# Sequence Changes at a Nanobody Interface with an L-Amino Acid Ligase C-Terminal Domain-Containing Protein

The target is the L-amino acid ligase C-terminal domain-containing protein from unclassified *Mesorhizobium*, and the binder is a nanobody. Residues are numbered sequentially along each chain.

Target sequence: MRRSHSQTAVARFLVPDREGTLDWIGGDNRAAAVSGVAEVKLYLEPKTPIVRNGDTGDLIGYVIAASPTRARADAILQRAVGLIDWSITPFST

Starting nanobody, the first current lead: QVQLQESGGGLVQPGGSLRLSCAASGTTSLSIYVGWYRQAPGKERELVASIIVGGYITYAESVEGRFTISRDNVKNTLYLQMNSLKPEDTAMYYCRDDFFDSWGQGTQVTVSS

All structures and binding changes below are computed by a model that judges predicted interfaces; none has been measured.

## 1. F100I

F100I is predicted to weaken binding. In the current lead, Phe100 in CDR3 rests against target Asp55. With isoleucine, the model no longer settles on a reliable placement for this side chain. Isoleucine remains hydrophobic but has no aromatic ring, and that loss may explain the fall. The lead keeps Phe100.

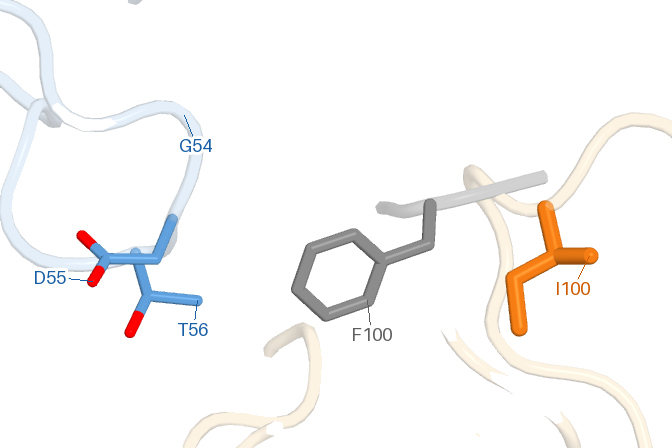
F100I laid onto the earlier pose, with the old side chain gray, the new one orange, and target Gly54, Asp55 and Thr56 blue. In every panel, a dashed line is a polar contact in that particular model; the discussion ignores those that don't recur across predictions.

## 2. Y56D

With Y56D, predicted affinity falls. Tyr56 in CDR2 lies against Ala9, Ala38 and Ile64 of the target, a largely nonpolar patch. The model gives Asp56 no dependable contacts there. A small, negatively charged side chain is probably a poor substitute for a broad aromatic one in such surroundings. Tyr56 stays.

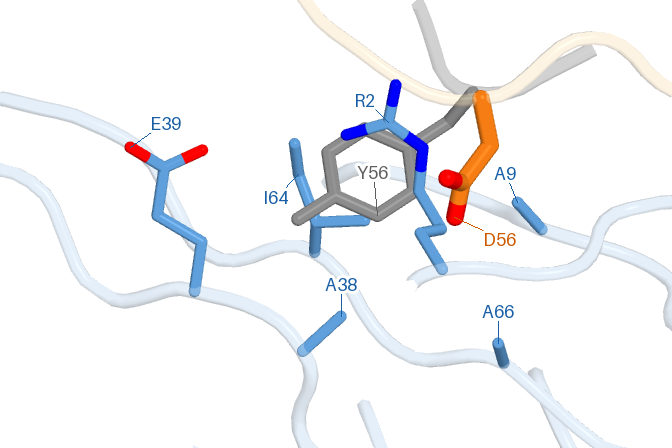
Y56D laid onto the earlier pose, near target Ala9, Ala38, Glu39 and Ile64.

## 3. S31V/V53F

The S31V/V53F candidate is expected to bind more weakly. Ser31 in CDR1 only grazes target Phe13 and Thr56, whereas Val53 in CDR2 sits against Tyr62. Neither replacement is placed with confidence. The added bulk at both positions may be hard to accommodate, but the pair cannot show which mutation does the harm. Neither is carried forward.

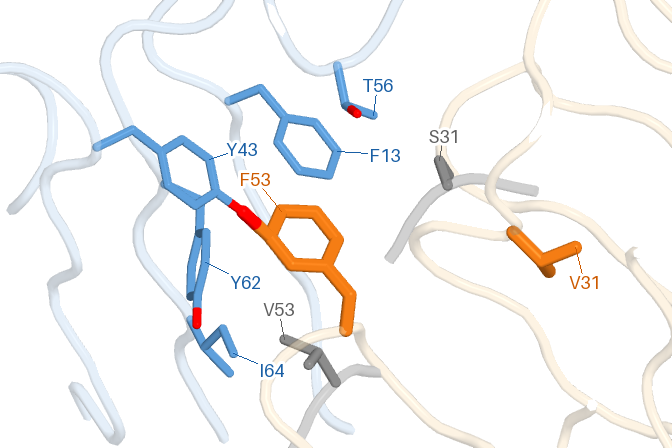
S31V and V53F, with target Phe13, Thr56, Tyr62 and Ile64.

## 4. Y33F/G55F

Y33F/G55F is predicted to reduce affinity. Tyr33 in CDR1 contacts Val10, Ala11 and Phe13 of the target; Gly55 in CDR2 has no steady partner. The model is unsure of both new phenylalanines. Y33F removes only a hydroxyl group, while G55F adds a large hydrophobic side chain, so either could contribute. The lead is unchanged.

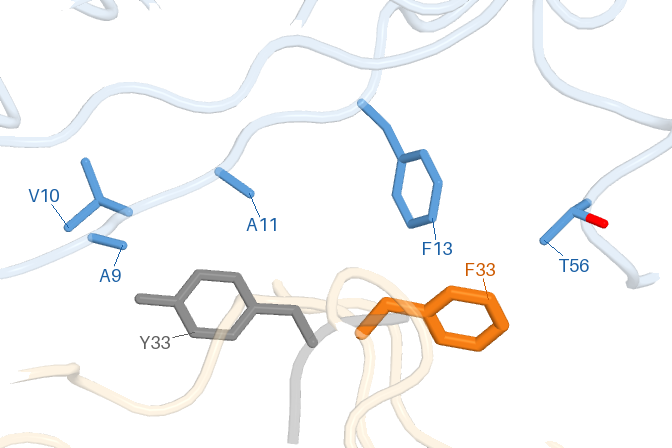
Y33F beside target Val10, Ala11 and Phe13.

## 5. I52W/T58S

Predicted affinity falls for I52W/T58S. Both residues belong to CDR2. Ile52 fits against target Ala9, Val10, Ala11 and Ile64, while Thr58 touches Thr8 and its side chain hydrogen-bonds to the backbone of Ala9. Neither set of contacts is reliably recovered. Tryptophan's much greater size may disturb the fit, although the simultaneous loss of threonine's methyl group leaves the cause open. Both original residues remain.

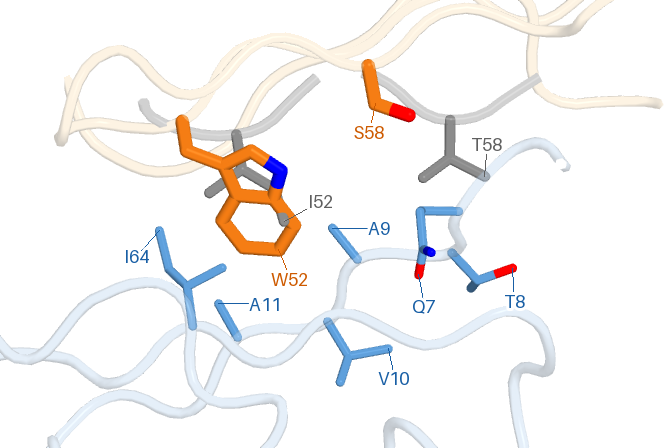
I52W and T58S, with target Thr8, Ala9, Val10, Ala11 and Ile64.

## 6. G55Q/F99N

Combining G55Q with F99N is expected to weaken binding. Phe99 in CDR3 reaches Phe13, Asp55, Thr56 and Leu59 of the target, while Gly55 has no lasting contact. The model cannot place Gln55 or Asn99 with assurance. Asparagine is smaller and polar, so it probably cannot replace the hydrophobic cover of Phe99, though G55Q may also matter. The lead retains Gly55 and Phe99.

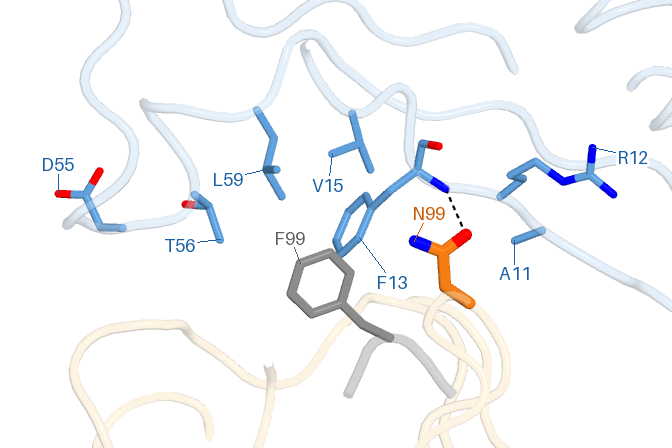
F99N near target Phe13, Asp55, Thr56 and Leu59.

## 7. I32E/G55P

I32E/G55P is predicted to bind more weakly than the current lead. Ile32 in CDR1 meets target Phe13 and Tyr62; Gly55 again lacks a steady contact. Confidence is lost in the placement of both replacements. Putting a negative charge beside two aromatic residues is a plausible cost, but proline's rigidity at position 55 could add to it. Neither mutation is kept.

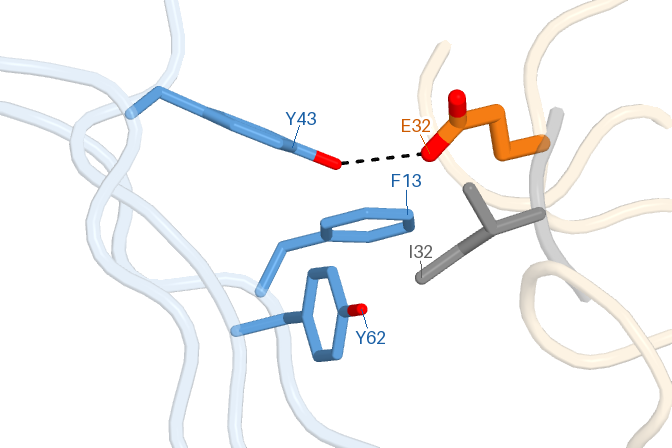
I32E with target Phe13, Tyr43 and Tyr62.

## 8. Y33W/F100Y

Y33W/F100Y is predicted to strengthen binding and becomes the current lead. Trp33 contacts the same target residues as Tyr33 did: Val10, Ala11 and Phe13. Tyr100 likewise stays against Asp55. The contacts therefore do not account for the gain. Tryptophan's larger aromatic surface may help, as may tyrosine's added hydroxyl, but the two are not separated. Both are carried forward.

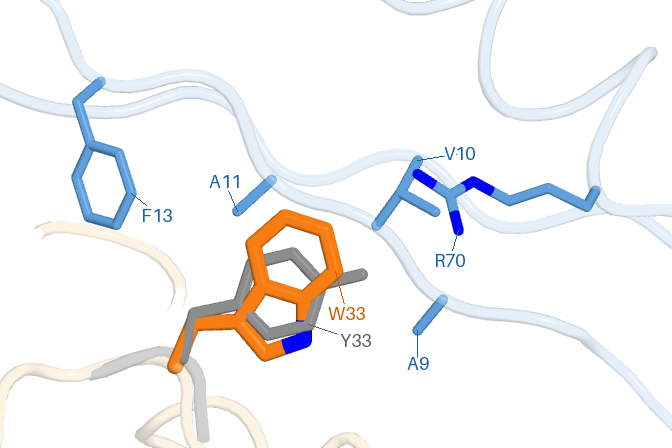
Y33W with target Ala9, Val10, Ala11 and Phe13.

## 9. Y56G/T58N

Y56G/T58N is predicted to weaken binding sharply. In the current lead, Tyr56 covers target Ala38 and Ile64, and Thr58 touches Thr8 while its side chain hydrogen-bonds to the backbone of Ala9. The model finds no trustworthy arrangement for either replacement. Glycine removes the entire aromatic side chain, a likely loss, but the contribution of T58N remains unknown. The lead stands.

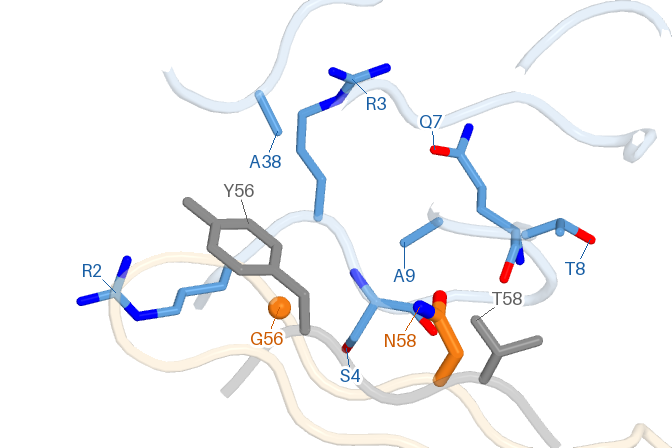
Y56G and T58N, with target Thr8, Ala9 and Ala38.

## 10. I57S

A large fall in predicted affinity follows I57S. Ile57 in CDR2 makes only slight contact with target Gln7, and Ser57 has no confident placement. So modest a contact does not explain so large a loss. Serine is smaller and more polar, which suggests that hydrophobic bulk matters here beyond what the contacts reveal. Ile57 is retained.

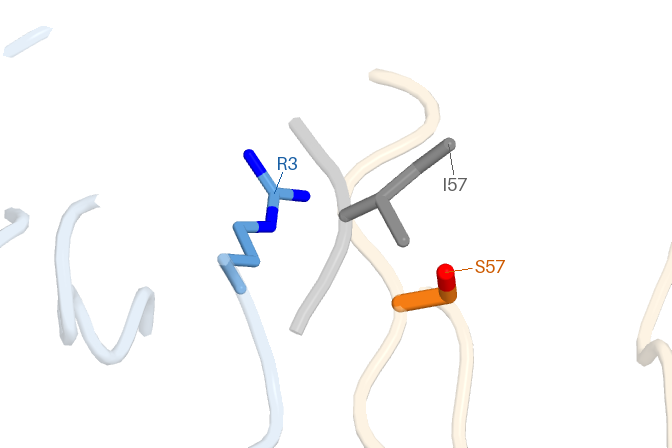
I57S with target Arg3.

## 11. S31W/T58P

S31W/T58P is expected to reduce affinity greatly. Ser31 lightly touches target Phe13 and Thr56. Thr58 lies by Thr8 and bonds through its side chain to the backbone of Ala9. Neither new residue is positioned reliably. Proline's side chain cannot form that hydrogen bond, a probable cost, yet the bulky Trp31 may also be harmful. Both mutations are dropped.

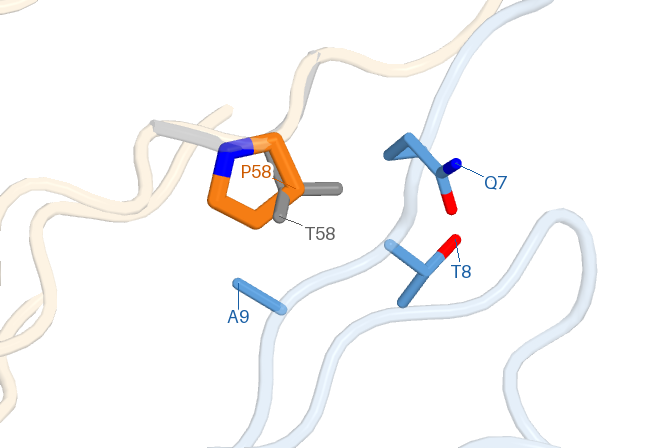
T58P laid onto the earlier pose, with target Gln7, Thr8 and Ala9.

## 12. I32Y

On its own, I32Y is predicted to weaken binding by a large margin. Ile32 sits against Phe13 and Tyr62 of the target, but the model cannot settle Tyr32 in the same place. Although aromatic, tyrosine is larger and carries a polar hydroxyl; the space beside these residues may suit a compact hydrophobic side chain better. Ile32 remains in the lead.

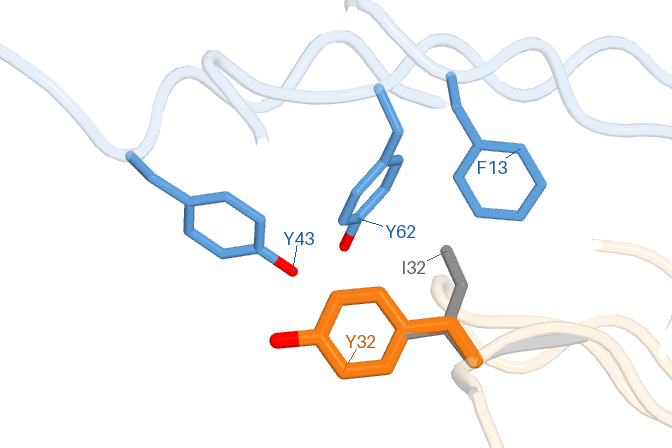
I32Y laid onto the earlier pose, with target Phe13, Tyr43 and Tyr62.

## 13. G55Y/I57L

G55Y/I57L is predicted to bind more tightly and becomes the current lead. Tyr55 gains light contact with target Arg2 and Glu39, where Gly55 had no steady partner. Leu57 still just touches Gln7. The new aromatic side chain at position 55 may provide the benefit, while I57L preserves hydrophobic character, but their effects are not isolated. Tyr55 and Leu57 are carried forward.

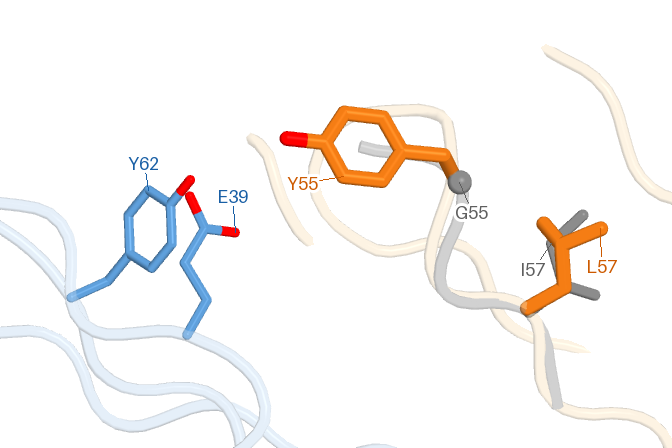
G55Y and I57L, with target Glu39 and Tyr62.

## 14. V53T

V53T is expected to enhance affinity, and it joins the current lead. Val53 contacts target Tyr62 and Ile64; Thr53 keeps Tyr62 but loses Ile64. This narrower contact does not explain the improvement. Threonine is similar in size to valine but more polar, so a polar group may be better tolerated at this position. Thr53 is carried forward.

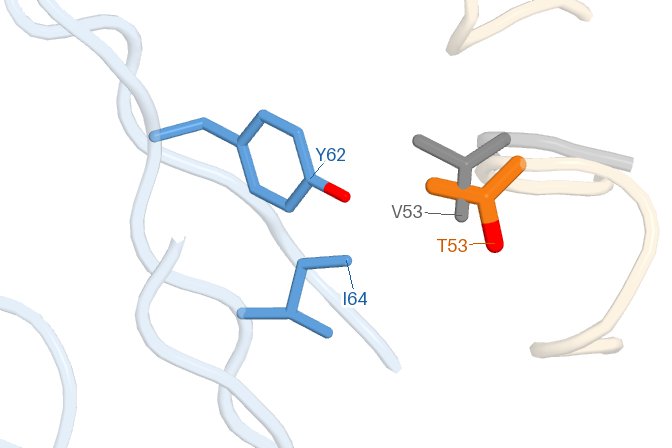
V53T with target Tyr62 and Ile64.

## 15. L57M/Y100D

Predicted affinity drops steeply with L57M/Y100D. Leu57 brushes target Ser4 and Gln7, while Tyr100 lies against Asp55. Both replacements lack a dependable placement. Asp100 would bring a second negative charge close to Asp55, so repulsion is a reasonable suspicion, though L57M could contribute. The lead keeps Leu57 and Tyr100.

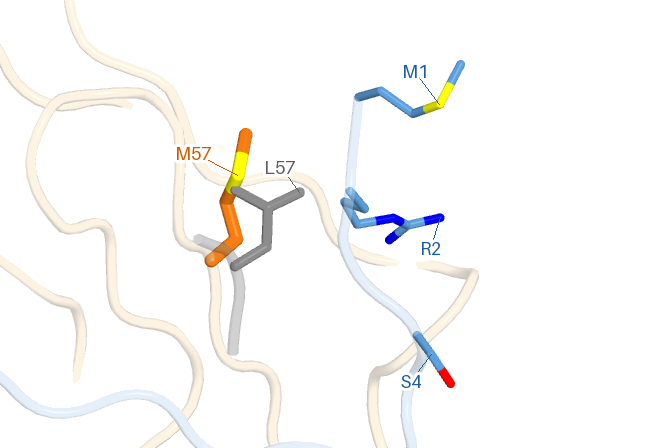
L57M with target Met1, Arg2 and Ser4.

## 16. L57Q/T58N

L57Q/T58N is predicted to weaken binding. Here the model does place both new residues. Asn58 preserves the contact with target Thr8 and the side-chain hydrogen bond to the backbone of Ala9; Gln57 still grazes Gln7 but loses its light touch on Ser4. These small differences do not settle the cause. Replacing hydrophobic leucine with polar glutamine may be costly. Neither mutation is retained.

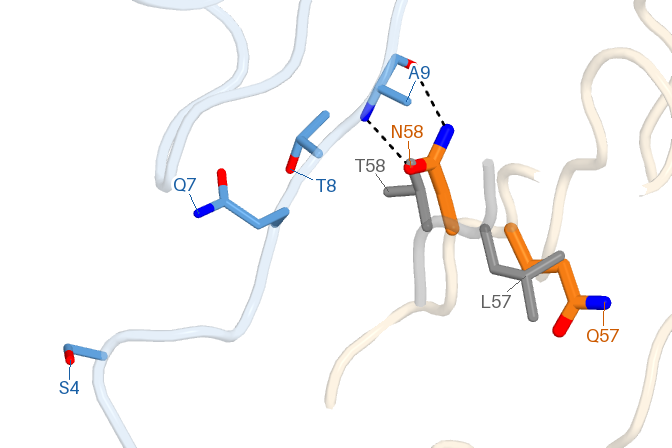
L57Q and T58N, with target Ser4, Gln7, Thr8 and Ala9.

## 17. Y56R/D98L

Y56R/D98L is expected to reduce affinity by a wide margin. Tyr56 contacts target Ala38 and Ile64 and hydrogen-bonds with Glu39; Asp98 in CDR3 barely reaches Phe13. No convincing position emerges for Arg56 or Leu98. Despite a charge opposite to that of Glu39, arginine lacks tyrosine's aromatic surface, which may matter more. D98L prevents a firm assignment, and the lead is unchanged.

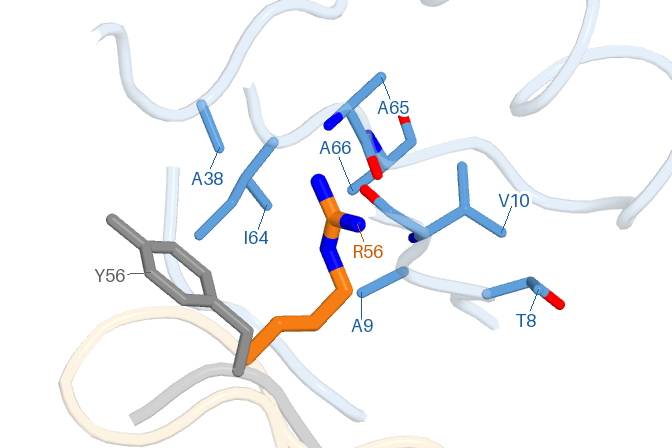
Y56R laid onto the earlier pose, with target Ala9, Ala38 and Ile64.

## 18. Y56F/L57D

The Y56F/L57D candidate is predicted to bind far more weakly. Tyr56 sits against target Ala38 and Ile64 with a hydrogen bond to Glu39, and Leu57 lightly touches Ser4 and Gln7. Neither replacement is placed reliably. Phenylalanine keeps the ring but loses the hydroxyl, while aspartate exchanges hydrophobic bulk for charge. Either change could be costly, and both are rejected.

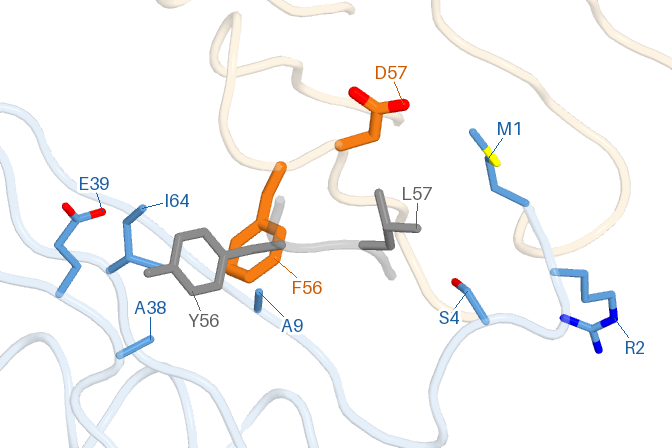
Y56F and L57D, with target Ser4, Ala38, Glu39 and Ile64.

## The best design and what this target favors

The overall best design is the lead established by V53T. It combines Y33W, F100Y, G55Y, I57L and V53T, and is predicted to bind far more tightly than the starting nanobody.

Final nanobody: QVQLQESGGGLVQPGGSLRLSCAASGTTSLSIWVGWYRQAPGKERELVASIITGYYLTYAESVEGRFTISRDNVKNTLYLQMNSLKPEDTAMYYCRDDFYDSWGQGTQVTVSS

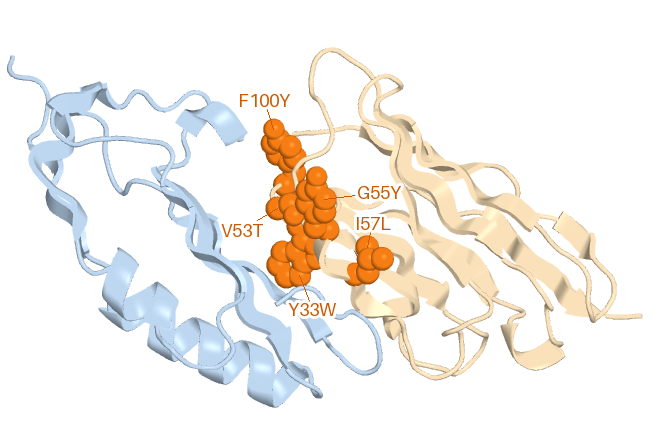
The whole final complex, with the target pale blue, the binder pale orange, and the side chains changed from the start shown as orange spheres.

The predictions favor a largely hydrophobic and aromatic binding surface with a few well-placed polar contacts. At its center, Ile52 and Trp33 cover the target strand Ala9 to Ala11, with Trp33 also reaching Phe13. Ile32 sits against Phe13 and Tyr62. A compact aliphatic residue looks best at position 32: tyrosine fails alone, and glutamate fails in a pair. Tryptophan is favored at 33 but not at 52, though both results come from paired mutations.

Tyrosine is the preferred residue at 56, beside Ala38, Ile64 and Glu39. Aspartate is unfavorable on its own; glycine, arginine and phenylalanine also fail, but only alongside other changes. Thr58 is worth keeping for its contact with Thr8 and side-chain bond to the Ala9 backbone. Its replacements were never tested alone, and Asn58 shows that preserving these contacts does not ensure a better prediction.

In CDR3, Phe99 offers broad hydrophobic contact, and position 100 favors an aromatic residue near Asp55. Isoleucine is worse there by itself, while aspartate is part of a much weaker pair. Around the edge, threonine suits position 53, and tyrosine at 55 and leucine at 57 succeed together. Serine at 57 is clearly unfavorable, so a hydrophobic residue is the safer choice. Framework residue Glu64, never varied, also hydrogen-bonds with target His5.

The predictions advise against placing acidic residues in the hydrophobic contacts or beside Asp55, and against trimming the large aromatics. Extra bulk is no general remedy: it accompanies gains at 33 and 55, but losses at 31, 32 and 52.